# Side-chain edits in a minibinder against a Mycobacteriaceae DUF3298 protein

The binder covers a mixed surface on this DUF3298 domain-containing protein from Mycobacteriaceae: a patch of aromatic side chains, together with polar and charged residues on loops and helices.

Target sequence: MGRWEVRYERISGGDPSIADAINGVIDAEARGQVATYEPSATKTNRWTLNIDGRIAKRPVTISALYTGEYNTALPNMPFYAVATRVFDCRSGILITWDNLFTDKKAGLARLSEQTRQILPTVYAPPARPGRWQFGSEVAPVDANYRYWIPTAEGIELHFPDWQFGRGLPVITVPWPAVADLIAPEFQAITG

Starting binder, 63 residues: MSKFVKDLIEDFAEELKGADPEDWAKIHRKHVDKIMKEYEDTEEAFAAIEELFKALIAFAHNR

Predicted starting complex, target first:
């Protein structure tokens, strides 16, 4: 009754053991997208799941970004999908808020502060109430800043569907806004 | 699935029944907040949030 398609890039070249470790996580994330949506898919209507996975390579990082949608002819569709993973390309380990920031709580607080300032300049407020009224959806906790990738300009935050209404908002927190909090071993992430 | 998550999903579904779709985001956020308050372990919290999201999808089909 339904169809899914997950198209994604993998890395090649470099140290084979590092590439294998990173690609193992990349493959598992792609499988995870199907595992999230397929069990919950409608049993009475045709449905589609379309996920696209891209790799961004930078001097010290490799990032995977998955985006897509689950859709049917039923009301209140589609549901949008997003996930990211960031790897240190030198070791193959995941980069998370725990190891990127010297103080994780301070880092999350800064991301929260920056989100409240930046999001209204890029996106219209949710239709209800029709103005930005920031509550717990911007609180400085992991669940609110789960997905990100590094760029030349800064930390690109990818918010999942339903966090700020329907859709997948994206903002960039400039490196200068967080540079004082970046761990010594990751200072080159800004380059 | 833990008893906490099962009970939370039941409450979530019941609250959605009484609400218009434009209120679903607020109801969803309320239950995400309960999960974040309950779990210290990040991976457990994320797993519970995923179950909540699956429940939202399932409910949306039945409108």
């Amino acid at each position: 009754m339904g169809r899914w398609e997950v198209r994604y890039e993998r890395i090649s070249g470099g140290d084979p053991s590092i590439a294998d470790a990173i690609n193992g996580v990349i493959d598992a994330e792609a499988r995870g997208q199907v595992a999230t949506y397929e069990p919950s898919a409608t049993k009475t209507n045709r449905w589609t799941l379309n996920i696209d996975g891209r790799i961004a390579k930078r001097p010290v990082t490799i990032s995977a970004l998955y985006t897509g949608e689950y859709n049917t002819a039923l009301p209140n569709m589609p549901f949008y999908a997003v996930a990211t993973r960031v790897f240190d390309c030198r070791s193959g380990i995941l980069i998370t808020w725990d190891n990127l920031f010297t103080d994780k709580k301070a880092g999350l607080a800064r991301l929260s502060e920056q989100t409240r300032q930046i999001l209204p300049t890029v996106y219209a407020p949710p239709a209800r109430p029709g103005r930005w009224q920031f509550g717990s959806e911007v609180a400085p906790v992991d669940a609110n800043y789960r997905y990100w990738i590094p760029t030349a300009e800064g930390i690109e935050l990818h918010f999942p569907d339903w966090q700020f209404g329907r859709g997948l908002p994206v903002i960039t927190v400039p490196w200068p806004a967080v540079a004082d909090l970046i761990a010594p071993e990751f200072q080159a992430i800004t380059g | 699935m833990s008893k906490f998550v099962k009970d939370l999903i039941e409450d979530f579904a019941e609250e959605l029944k009484g609400a218009d779709p434009e209120d679903w985001a607020k109801i969803h956020r309320k239950h995400v907040d309960k999960i974040m308050k309950e779990y210290e372990d990040t991976e457990e919290a994320f797993a519970a949030i995923e179950e909540l999201f699956k429940a939202l999808i399932a409910f949306a089909h039945n409108r």

The binder's helix 2 meets target residues N76, R128, W162 and the stretch from S136 to N144. Helix 3 covers the target's Y37, Y70 and F79 and reaches D142 and R146. Every structure here is computed rather than measured, as is every gain, loss or lack of change.

## Round 1: F53L+H61W

On binder helix 3, F53 rests against target Y37 and F79, while H61 touches target A41, T42, Y70 and L74 and hydrogen-bonds to Y70. The pair of edits is predicted to destabilize the complex greatly. No reliable binding arrangement emerges. Leucine may underfill the aromatic patch, or tryptophan may crowd its site, but the effects cannot be separated.

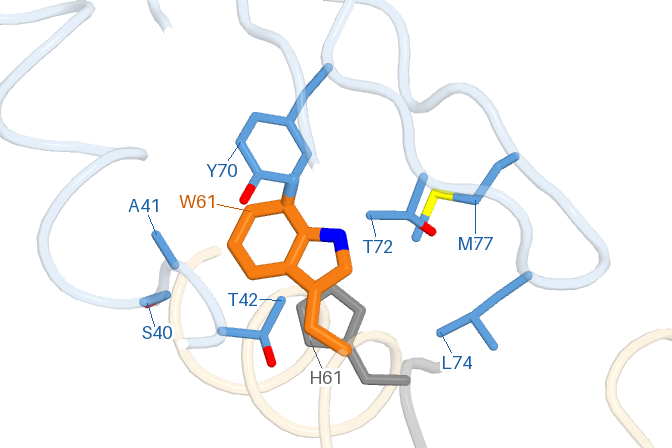
H61W beside target T42, Y70 and L74, with the old side chain gray, the new one orange and target residues blue. Throughout, dashed lines are the polar contacts of just the one model drawn; only those that persist from model to model count as bonds in the text.

## Round 2: R29L

R29, on binder helix 2, lies against target S136 and E137 and hydrogen-bonds to N144. The leucine variant is a far poorer predicted binder and cannot be placed with confidence. Leucine is shorter and nonpolar, so it probably cannot satisfy this polar site.

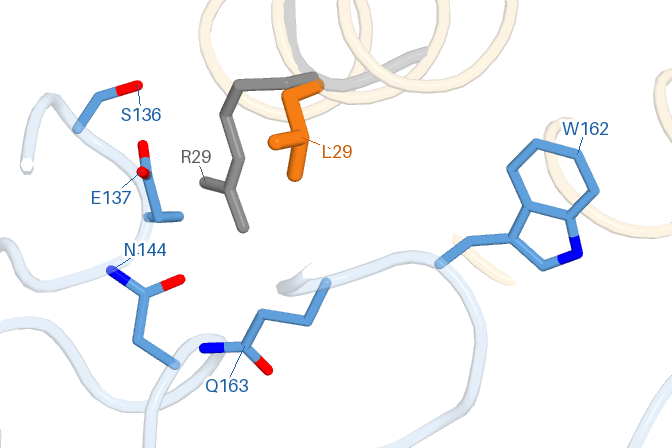
R29L laid onto the earlier design's pose, near target S136, E137 and N144.

## Round 3: D23E+F46T

Binder D23 (helix 2) forms a salt bridge with target R128, and binder F46 (helix 3) covers target D142, A143 and R146. Together, the edits are predicted to be harmful.

E23 keeps the salt bridge, but T46 reaches only R146. Binder R29 also loses its hydrogen bond to N144, and binder M36 its contact with A143. The small, polar threonine is the likelier cause, though it is not tested alone.

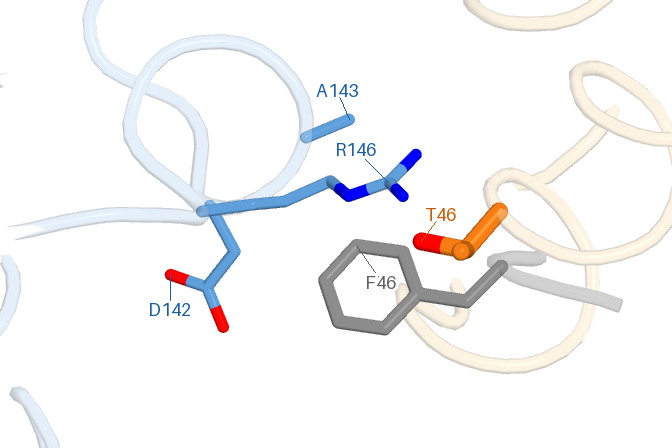
F46T with target D142, A143 and R146.

## Round 4: T42N

The binder's own T42, early in helix 3, touches target D142. Asparagine here is predicted to stabilize the complex, and T42N joins the running best. N42 keeps the contact and adds a hydrogen bond to D142. An amide is a good donor for a carboxylate, which plausibly explains the gain.

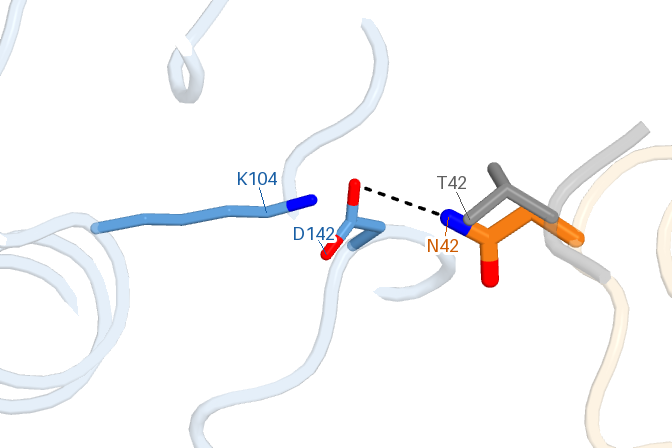
Binder T42N with target K104 and D142.

## Round 5: H61T

Binder H61 sits among target A41, T42, Y70 and L74, hydrogen-bonded to Y70. Threonine is predicted to be harmless but no improvement, so histidine stays. T61 touches only L74, suggesting that histidine's other contacts bring little net benefit.

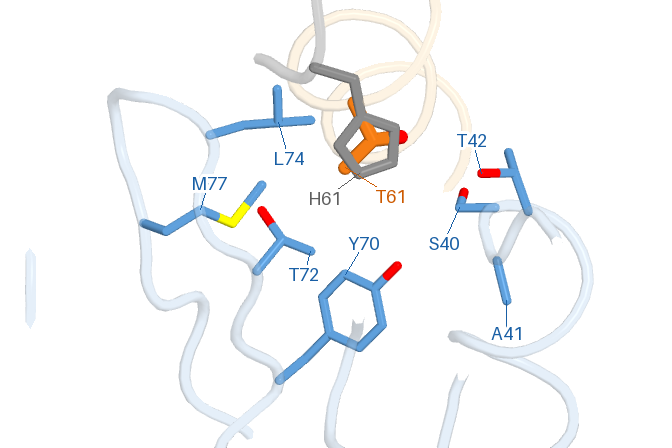
H61T among target A41, T42, Y70 and L74.

## Round 6: R29I

Isoleucine replaces the binder arginine that spans target S136, E137 and N144. The edit is predicted to be very harmful, leaving the binder's position uncertain. Like leucine, isoleucine offers neither charge nor a side-chain hydrogen bond, and hydrophobic bulk seems no substitute.

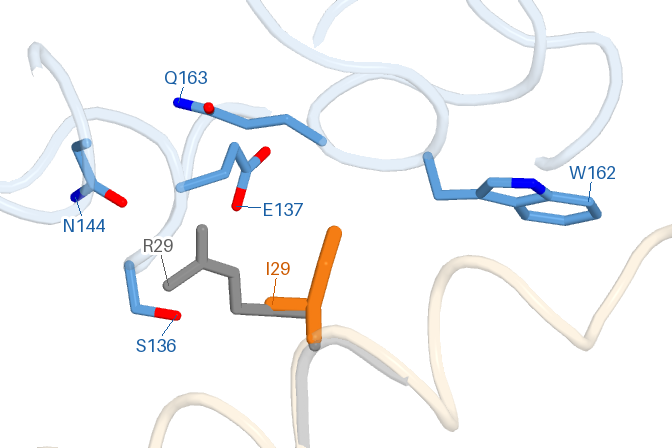
R29I overlaid on the earlier pose, with target S136, E137 and N144.

## Round 7: P21E

P21, at the start of binder helix 2, leans on target N76. The glutamate variant is a better predicted binder, so P21E is carried forward with T42N.

E21 hydrogen-bonds to N76, touches target W162 and forms a salt bridge with target R166. Elsewhere, binder F53 gains target D161 and binder I57 loses target S40. The benefit likely comes from a flexible acid reaching polar partners that proline cannot engage.

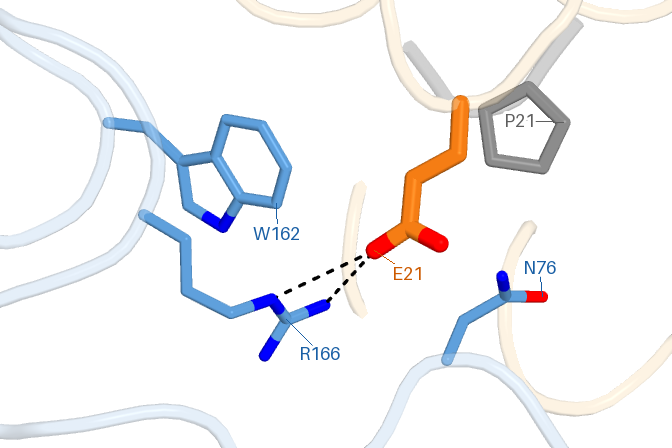
P21E with target N76, W162 and R166.

## Round 8: F46L

Binder F46 lies across target D142, A143 and R146. Leucine leaves predicted stability about unchanged and is not adopted. L46 retains A143 and R146, with some shifts elsewhere, including a new hydrogen bond from binder R63 to target N76. A sizeable nonpolar side chain appears sufficient, with or without a ring.

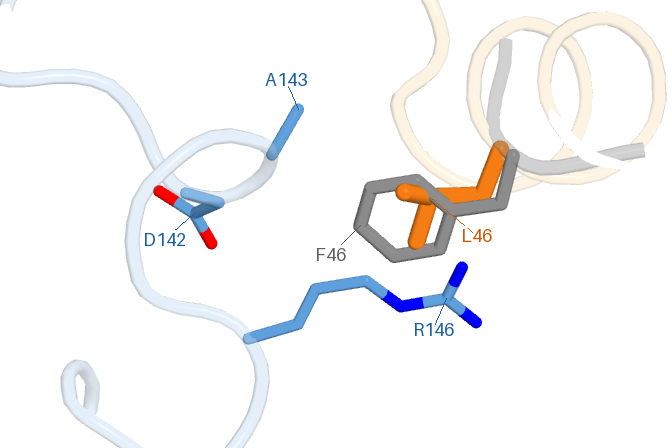
F46L against target D142, A143 and R146.

## Round 9: D23G

Binder D23 contacts target R128 and pairs with its charge. Glycine is predicted to destabilize the complex. G23 has no lasting target contact, and binder F53 loses target D161. The missing salt bridge is a likely reason, and glycine may also loosen the helix.

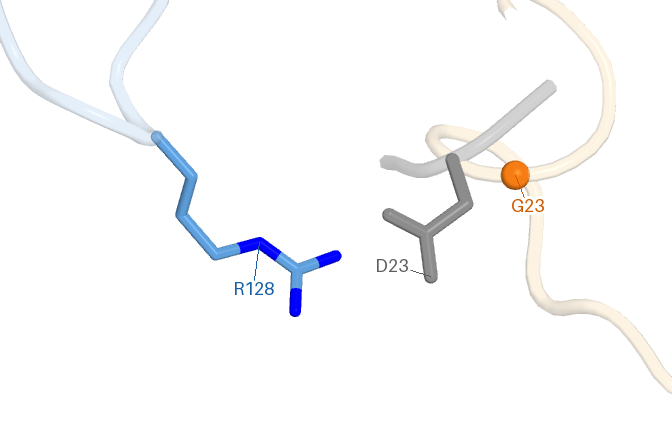
D23G beside target R128.

## Round 10: M36I+A45V

Binder M36 (helix 2) touches target A143, whereas binder A45 (helix 3) has no consistent target partner. The combination is predicted to be helpful, and both edits enter the running best.

I36 still meets A143 and V45 just grazes it, while binder E21 loses its packing against target N76. These contacts do not readily explain the gain. The branched side chains may fit more snugly around A143, but neither can be credited alone.

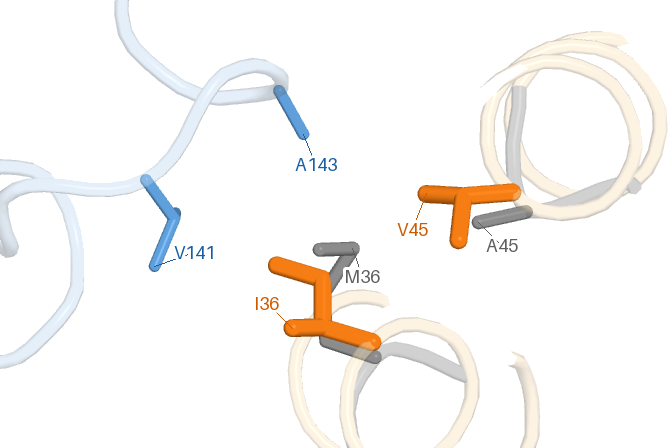
M36I+A45V near target V141 and A143.

## Round 11: D23E+I57F

Binder D23 pairs with target R128, and I57, on binder helix 3, nestles against target Y37 and F79. This variant is a much poorer predicted binder, with no trustworthy placement. Phenylalanine may be too bulky for the aromatic patch. However, D23E was also part of the predicted loss in round 3 and could contribute.

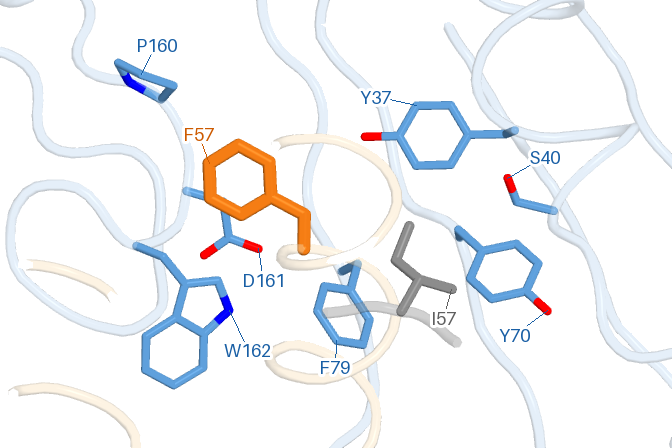
I57F laid onto the earlier pose, among target Y37, Y70 and F79.

## Round 12: R29N

This edit shortens binder R29, which contacts target S136, E137 and N144, while keeping it polar. It is predicted to destabilize the complex severely, and the new contacts cannot be assigned. Asparagine can donate hydrogen bonds, so arginine's reach or charge probably matters too.

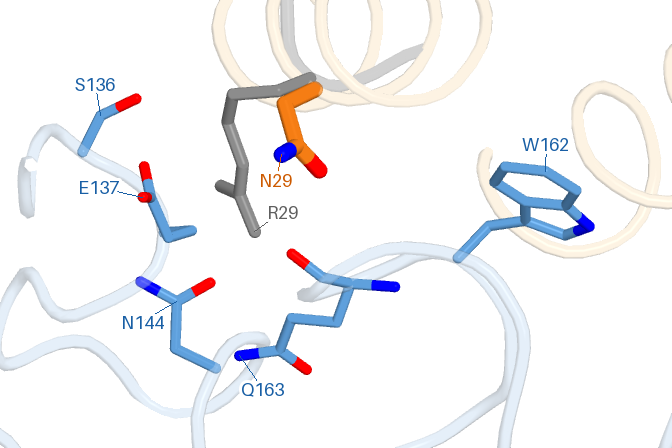
R29N superimposed on the earlier pose, near target S136, E137 and N144.

## Round 13: R29T+D33N

Binder R29 hydrogen-bonds to target N144, and binder D33, a helical turn away, to target S136. Changing both is predicted to be very harmful. No dependable pose results. Losing arginine could account for this alone, so the effect of D33N remains unknown.

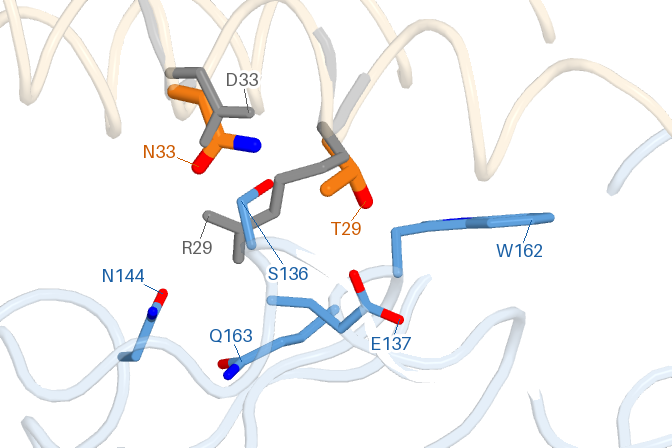
R29T+D33N overlaid on the earlier pose, with target S136, E137 and N144.

## Round 14: R29G+I57R

These binder edits affect R29 at the target's S136, E137 and N144, and I57 at the target's Y37 and F79. The result is a far poorer predicted binder whose placement is unresolved. Glycine removes the polar side chain, and R57 may force a charge into a nonpolar contact, though its share cannot be judged.

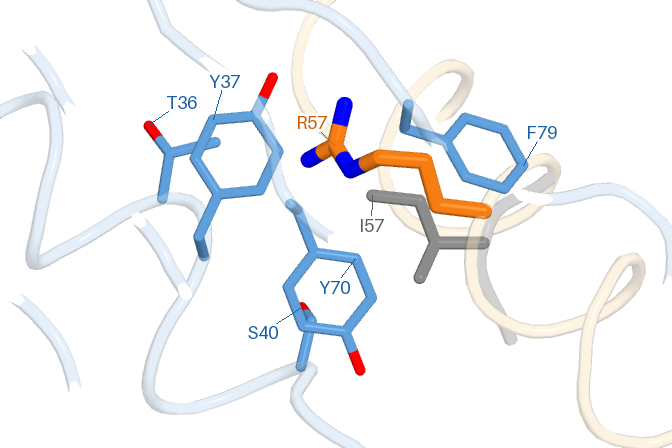
I57R laid onto the earlier pose, beside target Y37, S40 and F79.

## Round 15: H61R

Arginine replaces binder H61, the neighbour of target A41, T42, Y70 and L74. The edit is predicted to destabilize the complex strongly.

R61 touches target S40, A41 and Y70 and hydrogen-bonds to Y70 and the S40 backbone, but leaves T42 and L74. Among other shifts, binder D20 loses a salt bridge with target R128. The contacts alone do not explain so large a drop. Since threonine is tolerated, a long, charged side chain may be costly to accommodate here.

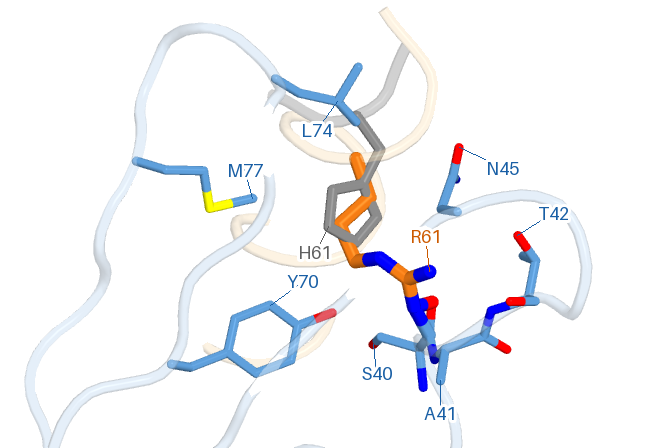
H61R among target S40, A41, Y70 and L74.

## Round 16: R29E

Glutamate reverses the charge of binder R29, which lies along target S136 and E137 and bonds to N144. The reversal is predicted to be very harmful. The binder has no well-defined position, plausibly because it loses arginine's interactions and brings an acid close to E137.

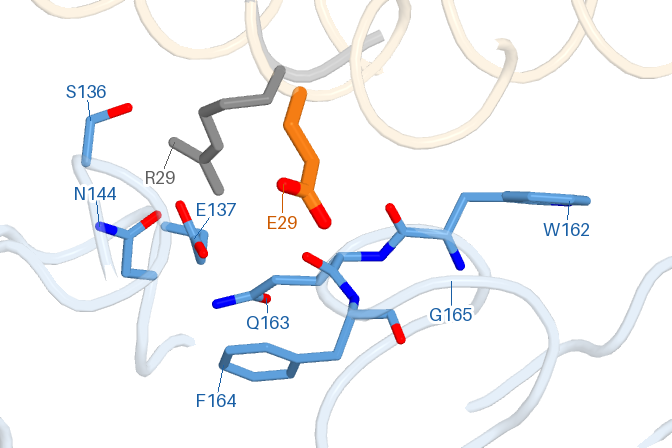
R29E overlaid on the earlier pose, near target S136, E137 and N144.

## The overall best: P21E+M36I+T42N+A45V

This design is a far better predicted binder than the start, and its interface is modelled with confidence.

Final sequence: MSKFVKDLIEDFAEELKGADEEDWAKIHRKHVDKIIKEYEDNEEVFAAIEELFKALIAFAHNR

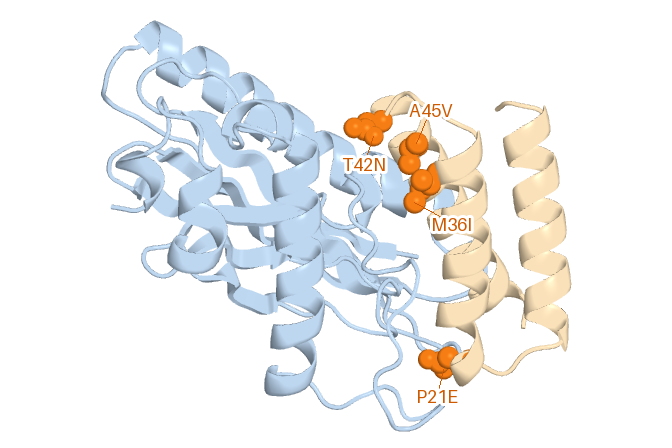
The whole final complex, with the target pale blue, the binder pale orange and side chains that differ from the start as orange spheres.

## What this target wants from a binder

The predictions most clearly favor arginine at binder position 29, facing target S136, E137 and N144. Nonpolar, shorter polar and acidic replacements are all predicted to be very harmful.

They also favor acids early in helix 2, with binder E21 facing target R166 and binder D23 facing target R128. Glycine at 23 is best avoided. Near target D142 and A143, the preferred binder residues are a hydrogen-bonding asparagine at 42, the I36 and V45 pair, and a substantial nonpolar side chain at 46, either phenylalanine or leucine.

Over target Y37 and F79, keeping binder F53 and I57 is the cautious choice, although each is only changed alongside another edit. Binder position 61 accepts histidine or threonine, while the predictions argue against arginine there, and possibly tryptophan.